# Designing a minibinder against a VapC toxin

A lone tryptophan sits among leucines, a phenylalanine and scattered charges in a largely helical site on our target, a VapC family toxin of a type II toxin-antitoxin system from Acidobacteriaceae.

Target sequence: MTTSIDSNVFLALWNQADTANLLASAMLDAAAGKGRLVITGVVYAELLAGRSARSLDQFFEATRIVIDWSIDEKILRLAGEAYQGYVLRRRRSHGTLSRRLLTDFLIGAHAESHGYSLLTFDQRGYKAAFPGVSIVPVKLPPL

Starting binder, 77 residues: DEEEIKELIEEIISLARRIPGMKFSAYMELMILLEESEKNGLSDEEIIEKLKEILKKLKEKAEKYSELYREVKEAMQ

The two are predicted to dock like this:
């Protein structure tokens, strides 16, 4: 089983609060035990806002997280369609739904297109936009 | 000295691999130290001190994680 990882998991891993860090680290370790870990180039680009390329590259190499740099036409079409659905839902809510960037929909569409599980703390957002994507439950994995 | 740095890194990684849920936390701590060293030009002695702090932090996290897990599991019975 291959698991794609959202940016917010790494942000939690890098959080100084022991609880958030411990949960993110345990969930990543459990996912690594089930198969390959992957990120999109979109996630990589988002993480560069706060980290150097050198340290990120060393971290992903050491942890064996594969970077998939590819975003093909199928992924772009799926992302665009999911984004259109979100725009309509947000319009009907008169702006009460949280604002989302196209990047979230690229991440979800990549996972859908490849049949990957998705590891994210944004459970509700991805379930709404990509109901067919298997989303890893947020919980402390068993020892 | 450079040998002590290497030994401390190896000890951190070895510990992290033995304790469930600690591998990514260990690599995260080492990544942050690398960035700090490049930004601030840390001496070997400063790097050694920080590696010892990382090792201590990981040992504490490992104890905390095991204790929390046992407490939650017992409470669910």
């Amino acid at each position: 089983m291959t698991t794609s990882i959202d940016s917010n998991v790494f942000l939690a891993l890098w959080n100084q609060a022991d609880t958030a860090n411990l949960l993110a680290s345990a969930m990543l370790d459990a996912a690594a035990g089930k198969g390959r870990l992957v990120i999109t180039g979109v996630v990589y680009a988002e993480l560069l806002a706060g980290r150097s390329a050198r340290s990120l590259d060393q971290f992903f190499e050491a942890t064996r997280i594969v970077i998939d740099w590819s975003i093909d036409e199928k992924i772009l079409r799926l992302a665009g369609e999911a984004y259109q659905g979100y725009v309509l839902r947000r319009r009907r809510s008169h702006g009460t739904l949280s604002r989302r960037l196209l990047t979230d929909f690229l991440i979800g569409a990549h996972a859908e297109s490849h049949g990957y599980s998705l590891l994210t703390f944004d459970q509700r957002g991805y379930k709404a936009a990509f109901p067919g994507v298997s989303i890893v439950p947020v919980k402390l994995p068993p020892l | 000295d450079e040998e002590e740095i290497k030994e401390l890194i190896e000890e951190i990684i070895s510990l992290a691999r033995r304790i469930p849920g600690m591998k990514f936390s260990a690599y995260m701590e080492l990544m942050i130290l690398l960035e700090e060293s490049e930004k601030n030009g840390l001496s070997d002695e400063e790097i050694i001190e920080k590696l010892k702090e990382i090792l201590k932090k990981l040992k504490e996290k490992a104890e905390k994680y095991s204790e929390l897990y046992r407490e939650v599991k017992e409470a669910m019975q």

The binder meets the site mainly through its second helix. Every structure and binding effect below is computed, and however plausible, none has been measured.

## 1. Position 35

We begin with phenylalanine in place of binder Glu35, which forms a salt bridge with target Arg51 and hydrogen bonds with Ser52 and Ser55. Predicted binding is reduced. The ring merely rests against Ser52, and the lost polar bonds probably explain the drop.

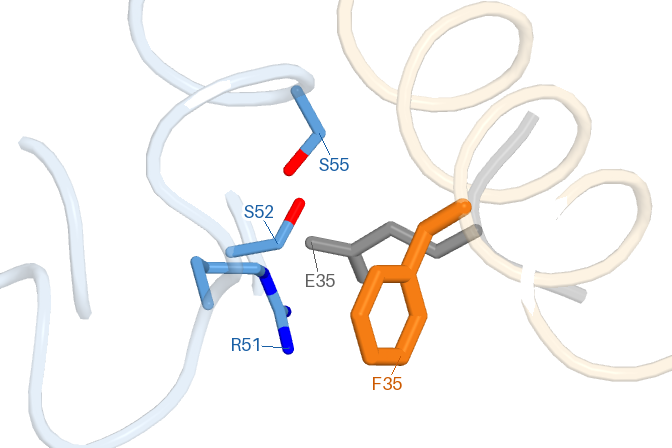
Phenylalanine replaces Glu35 near target Arg51, Ser52 and Ser55, with the old side chain gray, the new orange and the target blue. Throughout, dashed lines are the polar contacts of just the one model drawn; the description keeps to bonds found in a majority of the models.

## 2. Position 24

Next comes valine in place of binder Phe24, which lies against target Leu13, Leu28, Asp29, Ala32, Leu37 and Thr63. The variant scores far below the working design and has no reliable pose. Valine's branched side chain may sit badly near the start of this helix.

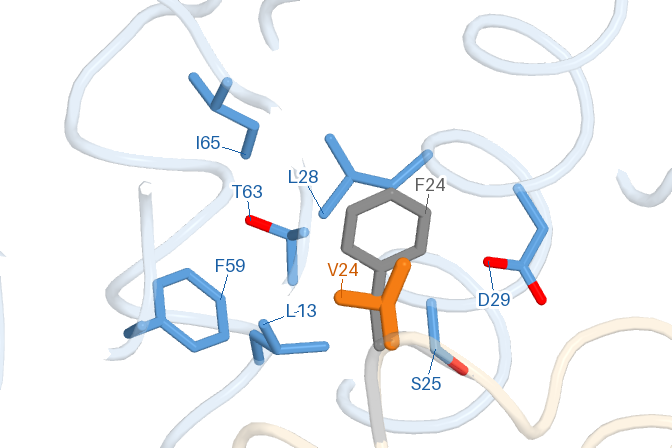
Valine replaces Phe24 near target Leu13, Leu28 and Asp29.

## 3. Positions 21, 24 and 35

This round puts serine in place of binder Gly21, arginine in place of Phe24 and tyrosine in place of Glu35. The glycine's backbone hydrogen-bonds to target Ser25 and Asp29. By the model, binding is far less likely. No dependable pose emerges, though a charge among leucines and a lost salt bridge are both plausible liabilities.

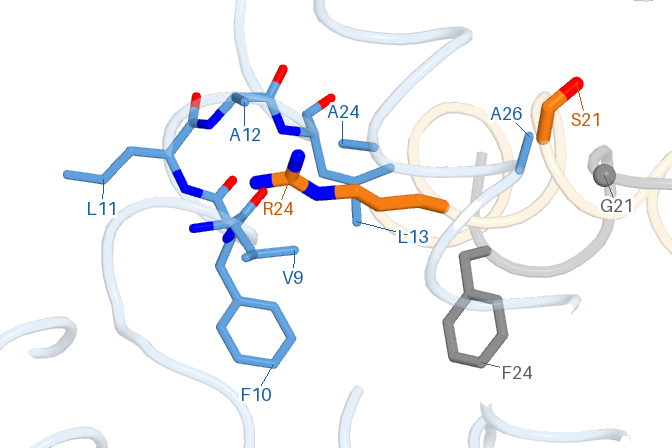
Arg24 and Ser21, laid onto the earlier pose, appear near target Phe10 and Leu13.

## 4. Position 35

Asparagine goes in place of binder Glu35, the partner of target Arg51. The variant ranks lower. The neutral amide hydrogen-bonds to target Ser52 but cannot form a salt bridge, suggesting that polarity alone is insufficient.

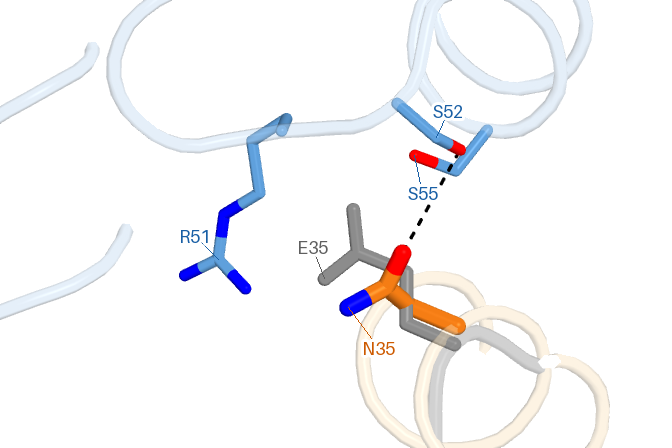
Asparagine replaces Glu35 near target Arg51, Ser52 and Ser55.

## 5. Position 65

On the binder's third helix, we try tryptophan in place of Tyr65, which touches target Leu143. Predicted binding is essentially unchanged, so tyrosine stays. The larger ring meets target Leu22 instead, apparently trading one hydrophobic contact for another.

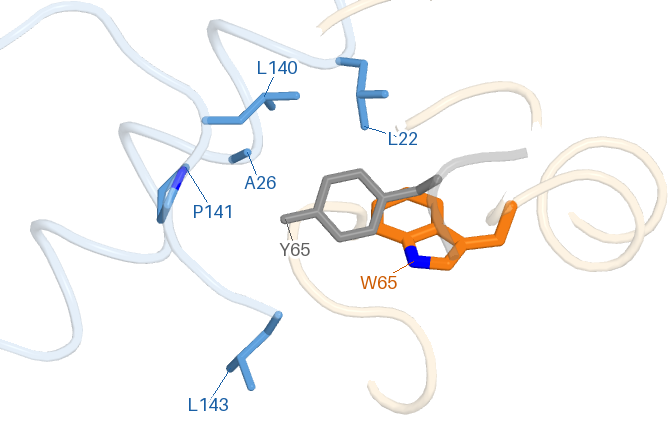
Tryptophan replaces Tyr65 near target Leu22 and Leu143.

## 6. Positions 24 and 27

Leucine goes in place of binder Phe24, in its hydrophobic patch, and isoleucine in place of Tyr27, which covers target Phe59, Ala62 and Thr63. The calculation strongly disfavors the pair. With no trustworthy pose, contacts cannot tell us which replacement is responsible.

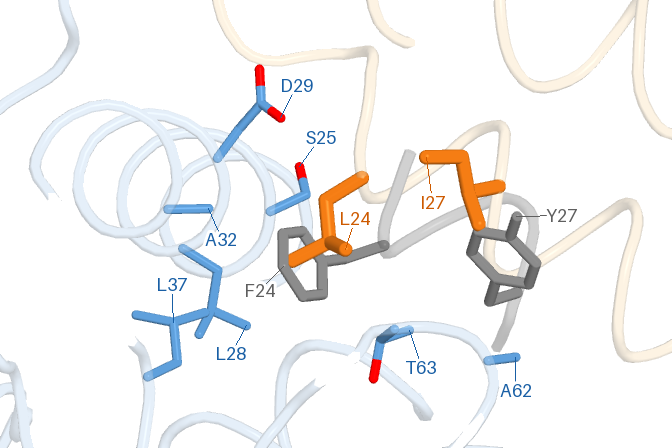
Leu24 and Ile27 appear near target Leu28, Ala62 and Thr63.

## 7. Position 35

Now consider aspartate in place of binder Glu35, beside target Arg51 and two serines. The variant ranks about level, and glutamate stays. The shorter acid retains the salt bridge and bonds to both serines, so charge seems to matter more than length.

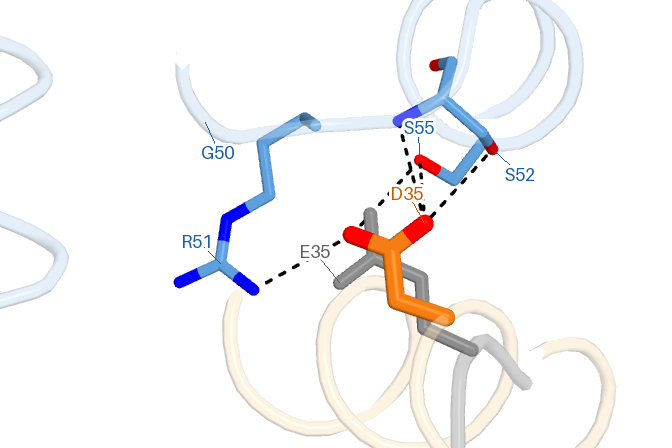
Aspartate replaces Glu35 near target Arg51, Ser52 and Ser55.

## 8. Positions 35 and 38

Glutamine goes in place of binder Glu35 and lysine in place of Glu38, acids that pair with target Arg51 and Arg54 respectively. Predicted binding is greatly reduced. Gln35 still hydrogen-bonds to Arg51, but both salt bridges vanish and Lys38 brings positive charge close to Arg54. The combined electrostatic cost probably outweighs a new bridge from binder Lys23 to target Asp29.

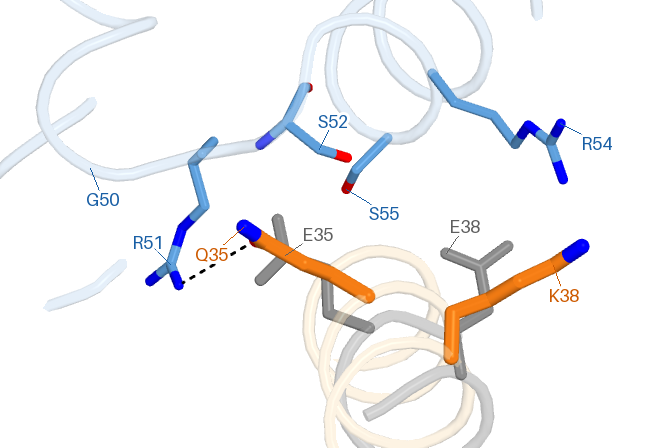
Gln35 and Lys38 appear near target Arg51 and Arg54.

## 9. Positions 24, 25 and 28

The binder receives leucine in place of Phe24, valine in place of Ser25 and isoleucine in place of Met28. Beside the phenylalanine's patch, the serine makes a backbone hydrogen bond with the target's own Ser25, and the methionine touches target Leu13 and Trp14. The variant ranks far lower. The model cannot place it confidently, leaving the cause open, although both leucine-bearing variants at 24 share this fate.

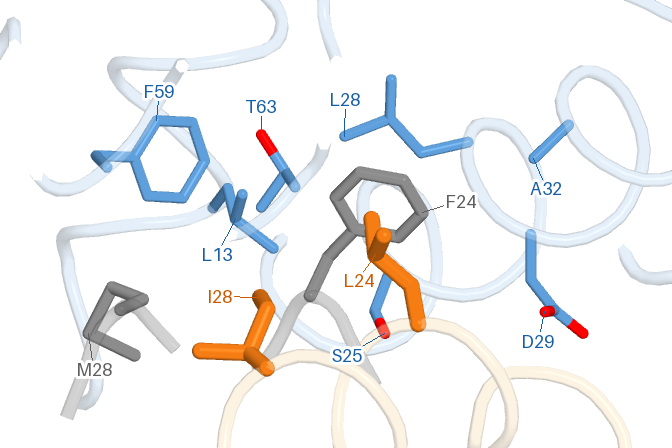
Leu24 and Ile28 appear near target Leu13, Leu28 and Phe59.

## 10. Positions 24, 27 and 32

We put serine in place of binder Phe24, isoleucine in place of Tyr27 and tryptophan in place of Ile32. The two old rings cover hydrophobic surface, while Ile32 only grazes target Arg51. The calculation disfavors this variant.

Ile27 keeps the tyrosine's partners and Trp32 leans on Arg51. Ser24 and the backbone of binder residues 22 and 23 now bond to target Asp29. Lost packing at 24, and between binder Met31 and target Trp14, may outweigh these gains.

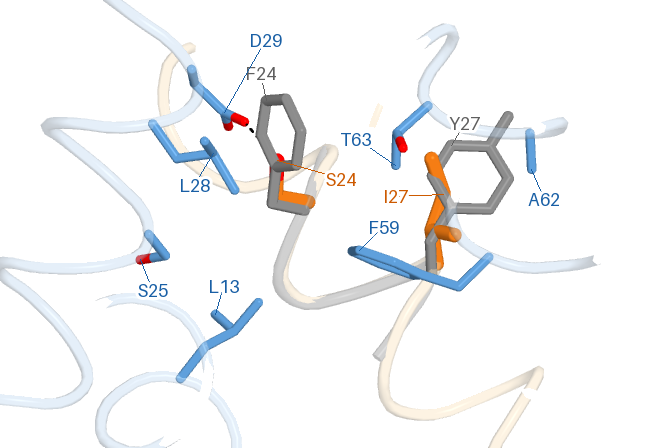
Ser24 and Ile27 appear near target Asp29, Phe59 and Thr63.

## 11. Positions 24 and 65

Alanine goes in place of binder Phe24, on the patch around target Leu13 and Leu28, and glutamine in place of Tyr65, against target Leu143. Predicted binding is improved, and this becomes the working design.

Ala24 touches target Leu13, Ser25 and Leu28, while Gln65 only brushes Leu143. The backbone of binder residues 22 to 24 hydrogen-bonds to target Asp29, though Gly21 loses that bond. A helix's first turn has free NH groups that suit a carboxylate, and a small nonpolar residue may let them approach while preserving some packing. Neither replacement is tested alone, however.

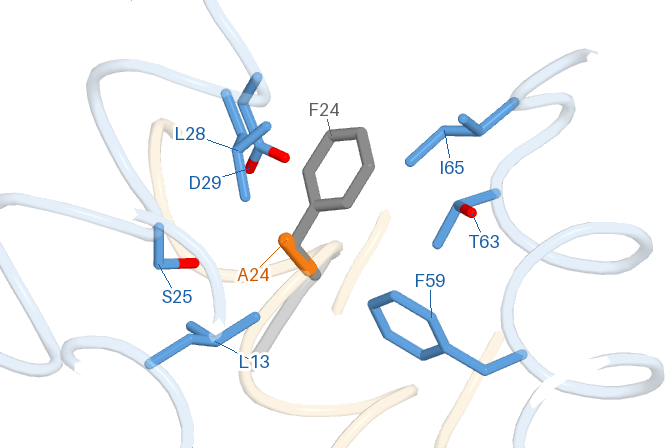
Alanine replaces Phe24 near target Leu13, Leu28 and Asp29.

## 12. Position 28

We try alanine in place of binder Met28, which contacts target Leu13 and Trp14. The variant scores above the working design and succeeds it. Ala28 touches only Leu13, so added contact is not the explanation. Perhaps the small, helix-friendly residue seats more easily.

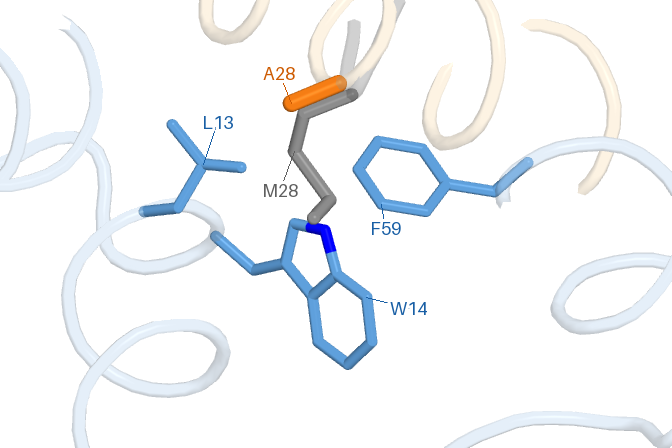
Alanine replaces Met28 near target Leu13, Trp14 and Phe59.

## 13. Positions 25, 31 and 65

Methionine goes in place of binder Ser25, and leucine in place of both Met31 and Gln65. The serine offers just a backbone bond, Met31 lies against target Trp14, Arg51, Ser55 and Phe59, and Gln65 has little contact. The calculation favors the trio, and all three carry forward.

Met25 keeps the backbone bond and adds packing on target Asn21, Leu22 and Ser25. Leu31 retains its predecessor's partners, and Leu65 skims target Leu22 and Leu140. Other contacts shift too, including a restored bond from binder Gly21 to target Asp29. Methionine's extra packing is a plausible but unproven source of the gain.

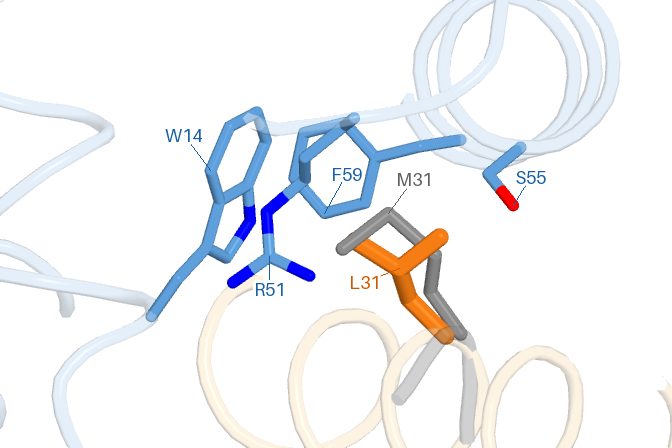
Leucine replaces Met31 near target Trp14, Arg51, Ser55 and Phe59.

## 14. Positions 24 and 31

Aspartate goes in place of binder Ala24, next to target Asp29, and alanine in place of Leu31, against target Trp14 and Phe59. The model finds this variant much less likely to bind and offers no firm pose. Repulsion between the acids and lost hydrophobic packing could each contribute.

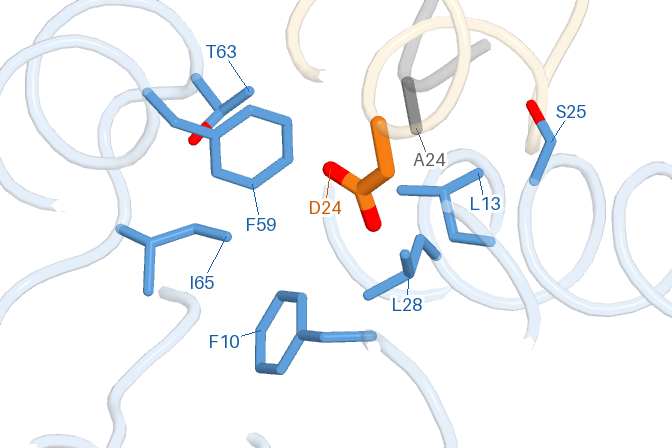
Asp24, laid onto the earlier pose, appears near target Leu13 and Leu28.

## 15. Positions 23, 35 and 65

This round puts arginine in place of binder Lys23, phenylalanine in place of Glu35 and glutamine in place of Leu65. The old residues respectively contact target Asp29, pair with Arg51, and skim Leu22 and Leu140. The variant scores far below the working design, without a convincing pose. Phe35 is a suspect, given round 1, but may not account for the whole drop.

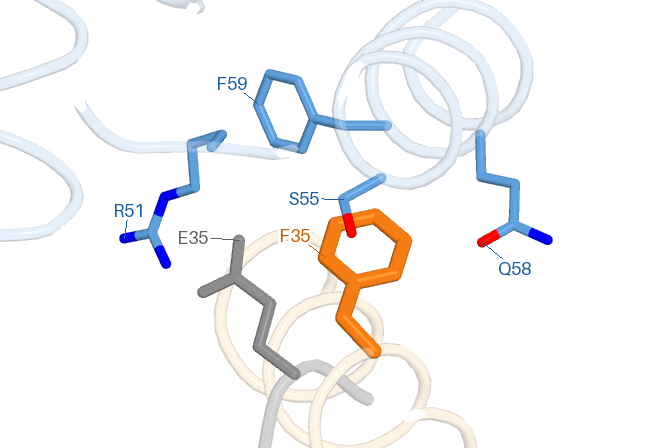
Phenylalanine replaces Glu35 near target Arg51 and Ser55.

## 16. Position 31

Methionine returns in place of binder Leu31, which touches target Trp14, Arg51, Ser55 and Phe59. Predicted binding is about the same, and leucine stays. Both side chains reach the same partners, suggesting that the gain in round 13 comes from position 25, position 65 or both.

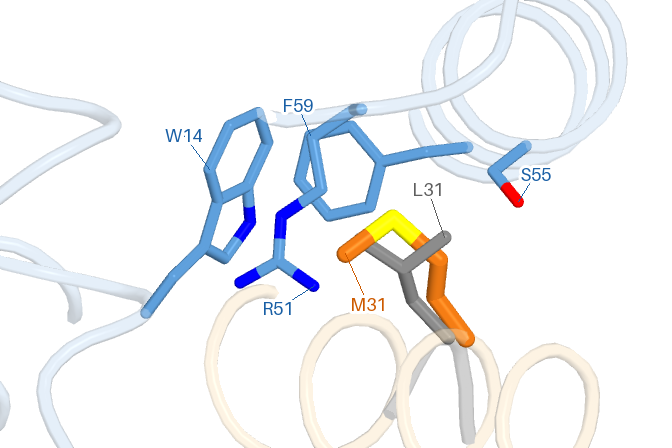
Methionine replaces Leu31 near target Trp14 and Phe59.

## 17. Positions 25, 32 and 35

Alanine goes in place of binder Met25, leucine in place of Ile32 and phenylalanine in place of Glu35. The old residues meet the target around Leu22, Gln16 and Arg51 respectively. The result ranks far lower.

Ala25 keeps only its backbone bond, Leu32 makes glancing contacts, and Phe35 touches target Ser55 with no salt bridge. Binder Leu31 also slips off target Trp14 and Arg51. These losses together probably outweigh new hydrogen bonds from binder Lys61.

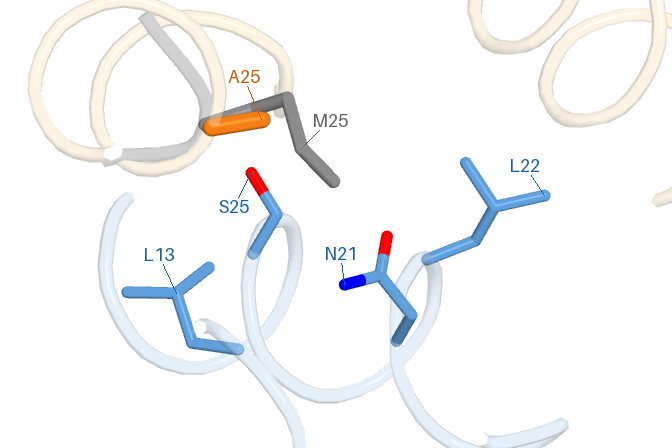
Alanine replaces Met25 near target Asn21, Leu22 and Ser25.

## 18. Position 29

We put glutamine in place of binder Glu29, which hydrogen-bonds to target Gln16. The ranking hardly moves, and glutamate stays. The amide keeps the bond, so charge appears dispensable here.

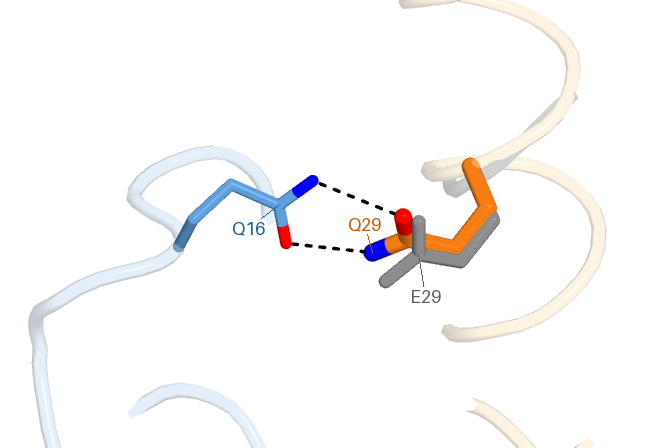
Glutamine replaces Glu29 near target Gln16.

## What this target wants

The best design comes from round 13. It carries Ala24, Met25, Ala28, Leu31 and Leu65, ranks far above the start, and has a confidently predicted interface.

Final binder: DEEEIKELIEEIISLARRIPGMKAMAYAELLILLEESEKNGLSDEEIIEKLKEILKKLKEKAEKLSELYREVKEAMQ

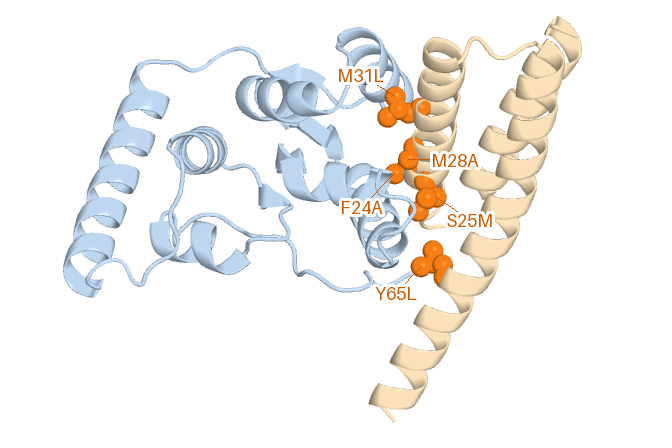
The final complex shows the target in pale blue, the binder in pale orange and the changed side chains as orange spheres.

The predictions favor a helix whose opening backbone, binder residues 21 to 24, bonds to target Asp29, with small alanines at 24 and 28 against target Leu13. Larger side chains supply the surrounding packing: Met25 by target Leu22, Tyr27 over Phe59, and leucine or methionine at 31 against Trp14. Further along, an acid of either length at 35 pairs with target Arg51, and Glu38 pairs with Arg54. Binder positions 29 and 65 appear more forgiving.

The calculations argue against valine at 24 and uncharged residues at 35. Leucine or a charge at 24, alanine at 25 or 31, and lysine at 38 also look risky, though each is seen only alongside other replacements.